Designing a minibinder for a Listeriaceae transglycosylase

The starting design is a 63-residue minibinder whose β-strands lie against both the strands and the helices of its target, a transglycosylase from Listeriaceae (possibly a single domain of it). All structures and binding effects described here are computed, not measured.

Target sequence: MAETLANCDGCRKDFKIKYIKTTRKPDIQIMYFKCKYCKKIYISSATDADMRKEQVEIKMMMREANQLAANTAIPDWQIKNKWDHIESKKQRLTFRIKTLGNRYKEELR

Starting binder sequence: DRIRIFFDRDSAIIIIEDDDEEYVFTINFREDPSTWLFFDRADIWIWIFRDGDDIYVFIDDDN

Co-folded model of the target and the binder:
């Protein structure tokens, strides 16, 4: 992974992102990182196995949609339908991640 | 191949340094509550969204 720095919105100091992974039950993964100075927590993901497959699927669909948009032979309506489908999947997945994240965020403190 | 992220209340600023050039992206949480950013020069995916006071940040830089 490339070196990633974040500027903390709690204390305004720069820190290097180091992911912490914790698991609950066999298939739930919580990934997060902390500002090392003020200990503010940033949740990276809260997912089960099906959600992780969905993340990979959405990435592949977005890459495919970008490739189709570069092809002038593809009708605009077909590209729009693909993006509408992707957006629907993104919104549903975002809601599921928020639900799991809210369940577990207090114990990460 | 270096990423810097500045978090603000309503936005995030992402700076990607690649081949001695700086690429700056601004994400406005008010306009797009869930943003996937793809920087294809280095195959970097960033997914950021906000839920109240919490900011969710997923960075996938290939592999």
């Amino acid at each position: 992974m490339a070196e990633t720095l974040a500027n903390c919105d709690g204390c305004r100091k720069d820190f290097k992102i180091k992911y912490i992974k914790t698991t609950r039950k066999p298939d739930i993964q919580i990934m997060y990182f902390k500002c090392k100075y003020c200990k503010k927590i940033y949740i990276s993901s809260a997912t089960d196995a099906d959600m992780r497959k969905e993340q990979v699927e959405i990435k592949m669909m977005m890459r495919e949609a970008n490739q189709l948009a570069a092809n002038t032979a593809i009708p605009d309506w077909q590209i729009k339908n693909k993006w509408d489908h992707i957006e629907s999947k993104k919104q549903r997945l975002t809601f599921r991640i928020k639900t799991l994240g809210n369940r577990y965020k207090e114990e990460l403190r | 191949d270096r990423i810097r992220i500045f978090f603000d209340r309503d936005s995030a600023i992402i700076i990607i340094e690649d081949d001695d050039e700086e690429y700056v992206f601004t994400i406005n949480f008010r306009e797009d509550p869930s943003t996937w950013l793809f920087f294809d020069r280095a195959d970097i995916w960033i997914w950021i969204f906000r839920d109240g006071d919490d900011i969710y940040v997923f960075i996938d830089d290939d592999n």

Binder strand 1 pairs its backbone with target E3, L5 and N7, and strand 6 pairs with target I43. Binder W36, W45, W47, F49 and Y56 face the target's helices, where acidic binder residues also meet target K59, R63 and K105. Each variant is compared with the parent, the best design up to that point. Substitutions are always in the binder.

What happens with D1L, I3L and D51E? Binder D1 grazes target A2 and E3, while I3 pairs with target E3 and L5 and rests against T4. Binder D51 touches target K98 and hydrogen-bonds to N102.

Prediction: Binding is essentially unchanged, and the parent stays. Both leucines keep the old contacts. The longer E51 adds a salt bridge to target K98, but binder D61 loses its hydrogen bond to target A2, so gain and loss may cancel.

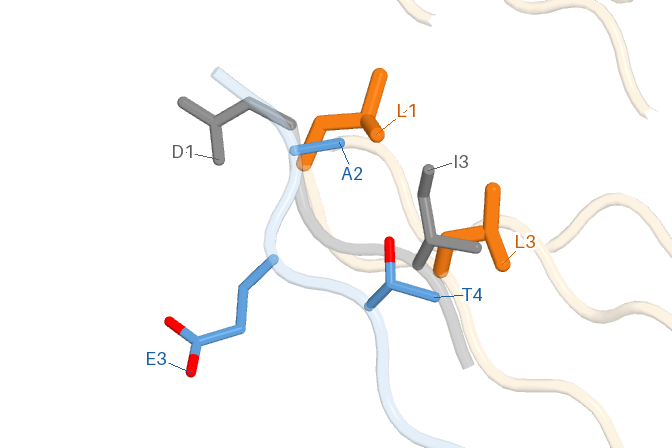
I3L and D1L beside target A2, E3 and T4, with old side chains in gray, new ones in orange and target residues in blue. In every panel, a dashed line is a polar contact in that particular model; the text goes by what most predictions agree on, which may be fewer bonds.

How do F7M and I55D affect binding? Binder F7, in strand 1, lies against target D9 and Y42, with a backbone hydrogen bond to R12. Binder I55, in strand 6, brushes target D9, Y42 and I43.

Prediction: This variant is expected to be a weaker binder and is dropped. It cannot be placed reliably on the target. Losing a ring and putting a negative charge near target D9 could each be responsible.

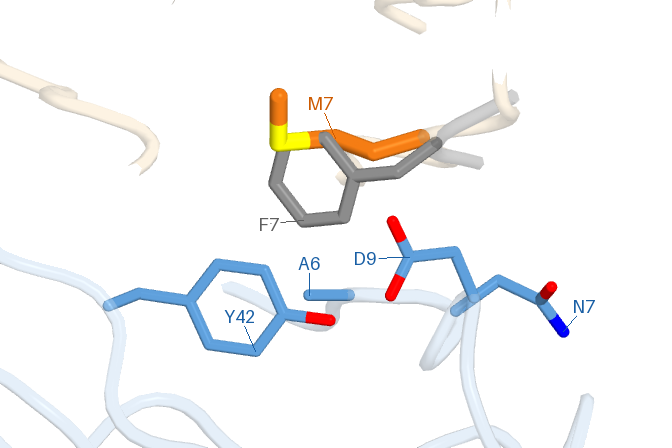
F7M with target A6, N7, D9 and Y42.

What do F49K and D61F do? Binder F49, in strand 5, covers target helix residues T94, I97 and K98. Binder D61 hydrogen-bonds to the backbone of target A2.

Prediction: Binding is reduced, so the parent is kept. No dependable model of the complex emerges. A lysine may be repelled by target K98, and a phenylalanine side chain cannot make the aspartate's hydrogen bond.

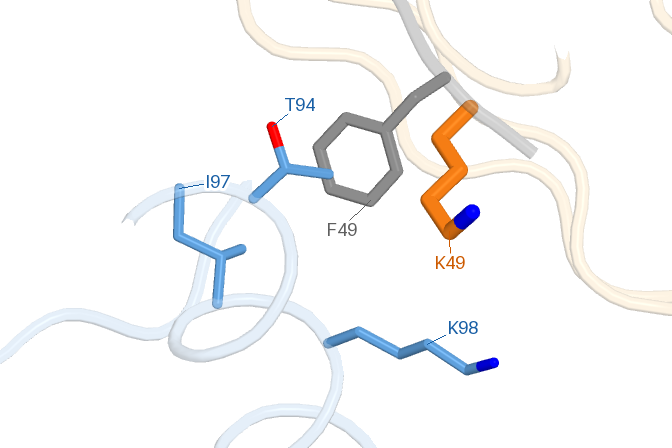
F49K with target T94, I97 and K98.

How does the design respond to F7L, D51Y and I59W? Binder F7 contacts target D9, Y42 and R12, binder D51 meets target K98 and N102, and binder I59, in strand 6, sits against target T4.

Prediction: Weaker binding is expected, and none of these is retained. The binder's position is uncertain. The missing ring at position 7 may matter, as may crowding by the bulky newcomers.

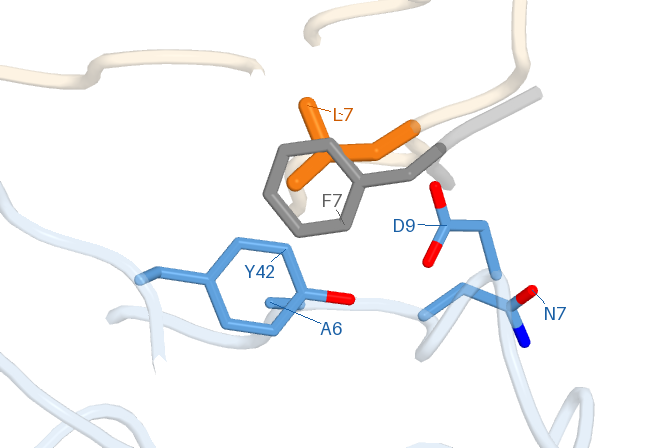
F7L with target A6, N7, D9 and Y42.

What follows from D1P and D8R, in the loops flanking strand 1? Binder D1 only skims target A2 and E3, and D8 makes no consistent contact.

Prediction: Binding is improved, and this variant becomes the parent. P1 remains peripheral, but R8 hydrogen-bonds to target N7 and lies along target R12 despite their like charges. Binder F7 trades its hydrogen bond to target R12 for backbone pairing with N7 and adds contact with A6 and F33. A better-seated strand end probably explains the gain.

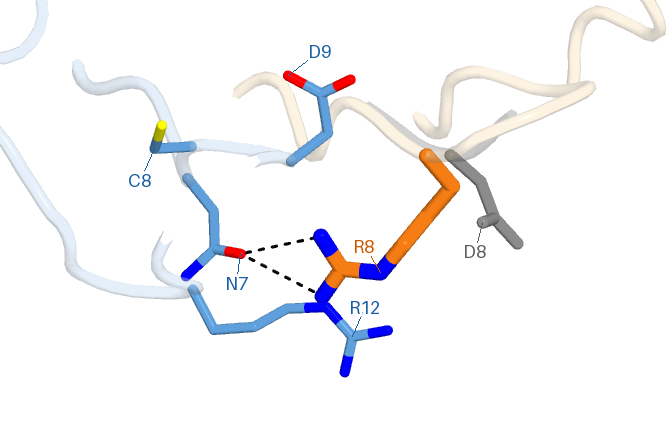
D8R with target N7, C8, D9 and R12.

What is the effect of F6V and V57L? Binder F6 leans on target N7. Binder V57 touches target F33, and its backbone bonds to target I43 and S44.

Prediction: The variant is expected to be a stronger binder, and both substitutions carry forward. The contacts stay the same and do not explain why. Valine generally suits β-strands, and the longer leucine may fit more snugly against target F33.

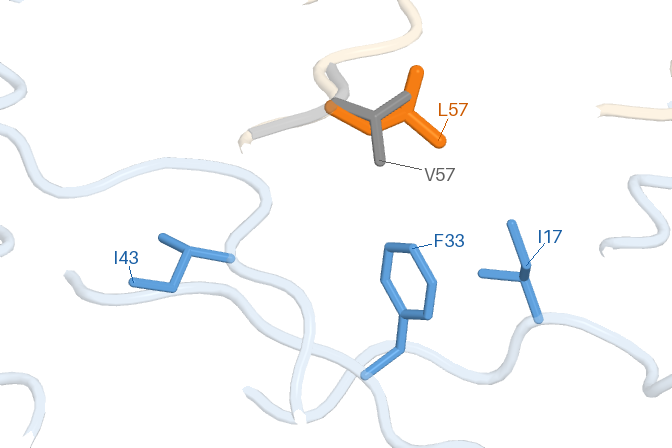
V57L with target I17, F33 and I43.

What about V6F with L57I? Binder V6 touches target N7, while L57 rests on target F33 and bonds through its backbone to I43 and S44.

Prediction: Binding is reduced, and the parent stands. Again the same target residues are contacted. Side-chain shape may be at work, since isoleucine branches closer to the backbone than leucine, but the returning phenylalanine could equally be the cause.

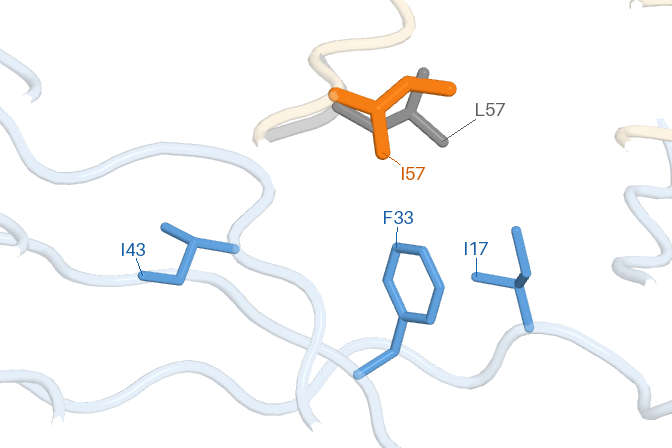
L57I with target I17, F33 and I43.

How does W36F fare alongside L57I? Binder W36, in strand 4, spans target helix residues I58, M62 and K90. Binder L57 has its contacts with target F33, I43 and S44.

Prediction: A weaker binder is expected, so neither is kept. I57 preserves the leucine's contacts, but F36 no longer reaches target I58, and binder W47 exchanges target I97 for K90. The smaller ring may underfill this surface, though L57I could also contribute.

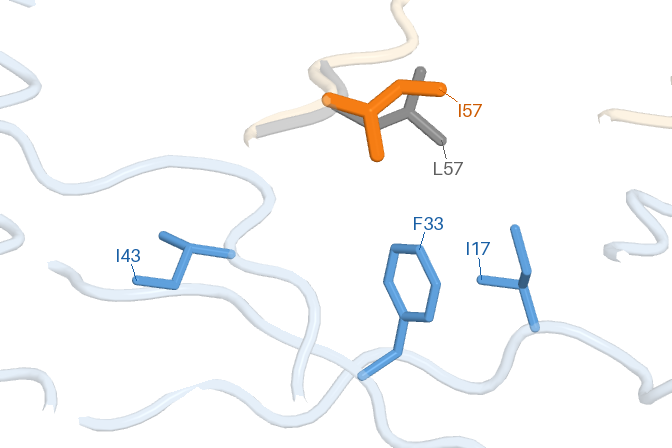
L57I near target I17, F33 and I43.

What comes of D40E, W45F and F49M? Binder D40, in a loop, has no lasting contact. In strand 5, W45 lies over target K59, M62 and R63, and F49 over target T94, I97 and K98.

Prediction: Binding is improved, giving a new parent. E40 just reaches target N66, F45 keeps the tryptophan's partners, and M49 touches only target K98. Binder W36 takes over target L93 from binder W47, and binder F38 gains target R63 and N66. Smaller side chains in strand 5 may let strand 4 settle closer to the helices.

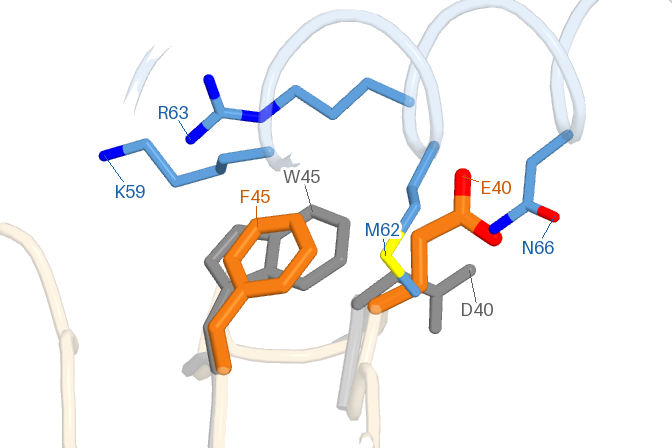
W45F and D40E with target K59, M62, R63 and N66.

What changes with I5V, I27V and D43G? Binder I5 pairs with the backbone of target L5 and N7, I27 has no regular target contact, and D43 forms a salt bridge with target R63.

Prediction: Stronger binding is expected, and all three join the parent. V5 keeps the pairing, while V27 and G43 make no persistent contact. Binder E40 gains a hydrogen bond to target N66, as binder F38 leaves target N66 and binder F45 leaves target R63. These shifts do not clearly explain the gain, but the salt bridge appears dispensable.

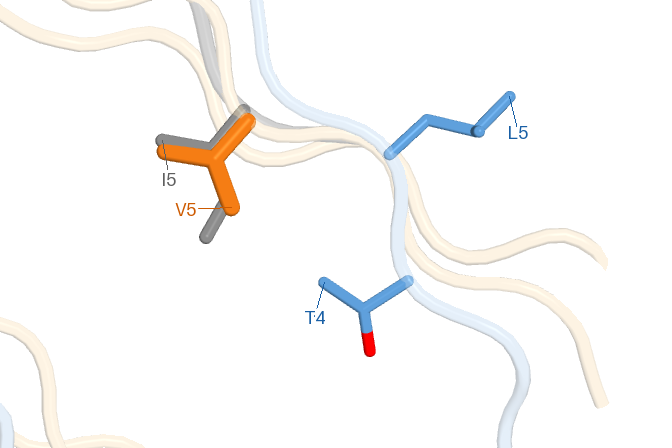
I5V with target T4 and L5.

What do R2D, F45Q and L57R bring? Binder R2 forms a salt bridge with target E3, F45 covers target K59 and M62, and L57 meets target F33 beside its backbone bonds to I43 and S44.

Prediction: Binding is sharply reduced, and the variant is discarded. No trustworthy binding arrangement is found. All three could hurt: D2 brings like charge toward target E3, Q45 removes a hydrophobic ring, and R57 puts a charge against a nonpolar patch.

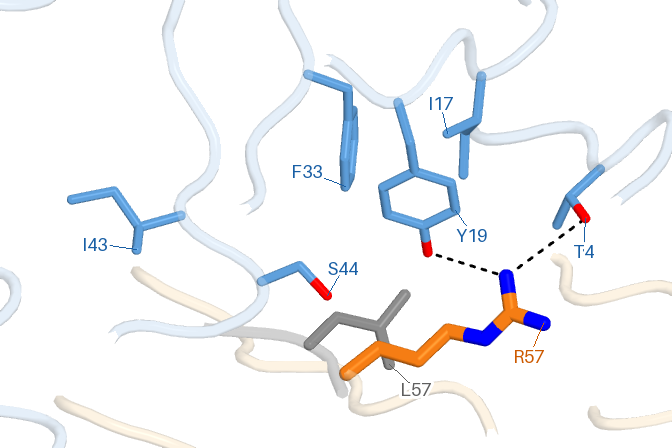
L57R with target T4, I17, Y19, F33, I43 and S44.

Where do P1D, V6F and M49V lead? Binder P1 lightly touches target A2 and E3, V6 sits by target N7, and M49 lies along target K98.

Prediction: This is expected to be a much weaker binder, leaving the parent in place. D1 also brushes target M1, F6 still meets target N7, and V49 touches target T94 instead of K98. New contacts appear, including a salt bridge from binder R50 to target D9. However, binder R4, F7 and D51 lose their links to target D14, F33 and N102, respectively, which suggests a widespread disturbance of the fit.

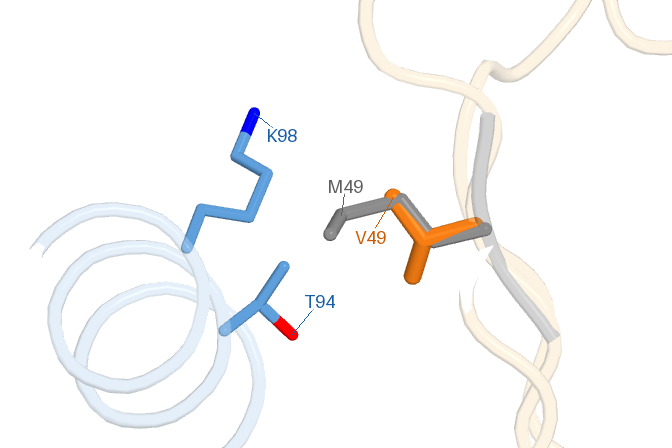
M49V with target T94 and K98.

What results from F7Y and L57I? Binder F7 nestles among target A6, D9, F33 and Y42 and pairs with N7. Binder L57 shares target F33 and pairs with I43.

Prediction: Binding is greatly reduced, and both are rejected. Y7 now touches target T4, A6 and I17 and pairs with L5 as well as N7. I57 moves to target Y19 and pairs with S44. The strands appear to have slid along the target, perhaps because the added hydroxyl fits poorly in the phenylalanine's site, although L57I may share the blame.

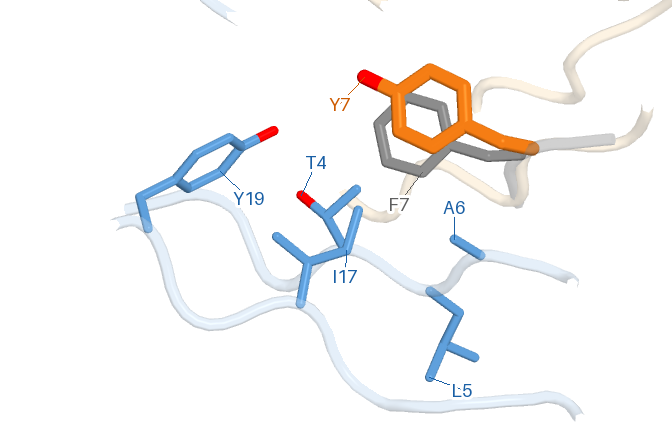
F7Y with target T4, L5, A6, I17 and Y19, the parent superimposed on the variant's pose.

How do F7M and D60G behave together? Binder F7 contacts target A6, N7, D9, F33 and Y42, and binder D60 forms a salt bridge with target K59.

Prediction: Much weaker binding is expected, so the parent remains. M7 retains only target N7 and Y42, and G60 loses the salt bridge. Binder I55 stops pairing with target I43, and binder Y56 leaves target I97 and G101. New polar contacts to target D9, T94 and K98 apparently cannot offset a looser strand 6.

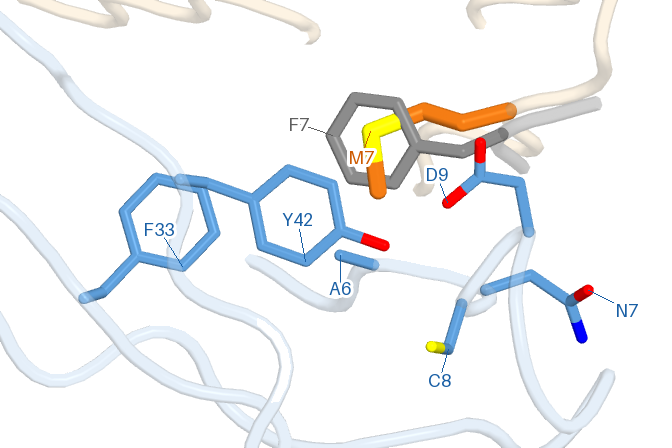
F7M with target A6, N7, C8, D9, F33 and Y42.

What happens with N28D and F38L? Binder N28, in strand 3, has no stable target contact, and F38, in strand 4, rests against target R63.

Prediction: Binding is improved, and this variant replaces the parent. D28 still has no target partner, while L38 keeps target R63 and adds M62. Leucine may fit better against the methionine, though the added negative charge could also help with this lysine-rich target.

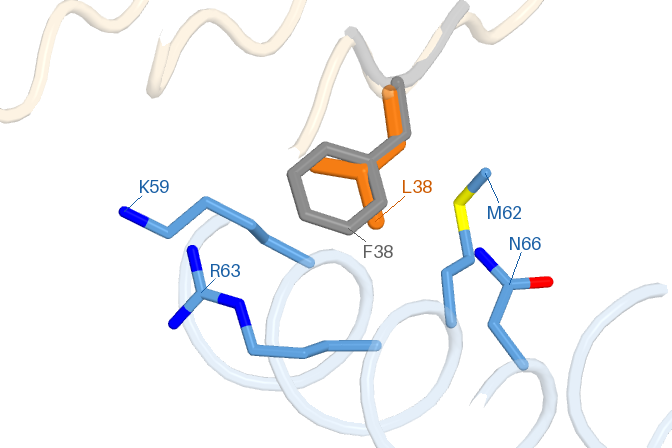
F38L with target K59, M62, R63 and N66.

What is the effect of R4S, Y56K and F58A? Binder R4 touches target L5 and forms a salt bridge with D14. In strand 6, Y56 lies against target I43, I97 and G101, and F58 against target Q55.

Prediction: Binding is reduced by a wide margin, and the parent is retained. The complex cannot be modelled with confidence. Removing a salt bridge and two aromatic rings, while placing lysine on a nonpolar surface, probably strips away too much of the interface.

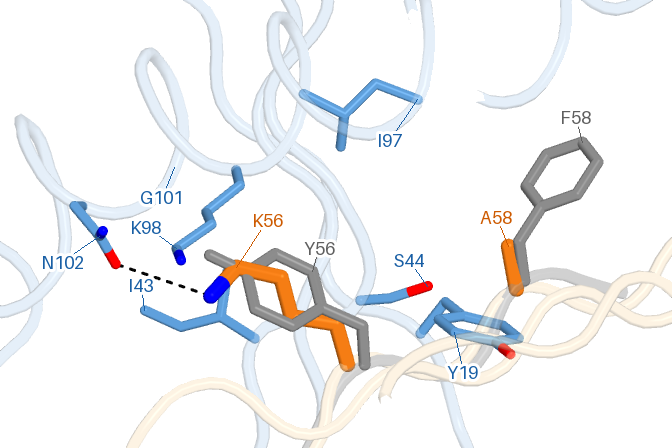
Y56K and F58A with target Y19, I43, S44, I97, K98, G101 and N102.

The best design overall is the N28D, F38L variant, which also inherits D1P, I5V, F6V, D8R, I27V, D40E, D43G, W45F, F49M and V57L. Its interface is modelled with confidence, and it is expected to be a much stronger binder than the starting design.

Final binder sequence: PRIRVVFRRDSAIIIIEDDDEEYVFTVDFREDPSTWLLFERAGIFIWIMRDGDDIYLFIDDDN

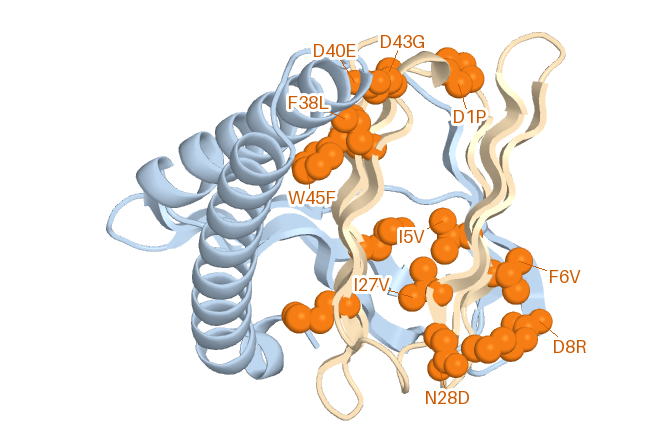
The final complex, with the target in pale blue, the binder in pale orange and side chains that differ from the start as orange spheres.

Because substitutions always came in groups, preferences at single positions remain inferences. The predictions favor a binder that pairs strand 1 with target E3, L5 and N7, and strand 6 with target I43. On this side they favor phenylalanine at binder position 7 and leucine at 57, both against target F33, with valine at 5 and 6 and arginine at 8.

Against the helices, they favor hydrophobic side chains of suitable size: binder W36, L38 and F45 around target M62, binder W47 and Y56 at target I97, and binder M49 along target K98. The favored design also keeps salt bridges from binder R4, D54 and D60 to target D14, K105 and K59, respectively, though an extra salt bridge is no guarantee of better predicted binding.

The predictions argue against replacing binder F7, even with tyrosine, and against phenylalanine at 6 or isoleucine at 57. They also disfavor charged or strongly polar replacements at binder positions 45, 49, 55, 56 and 57, where the binder meets largely nonpolar parts of the target.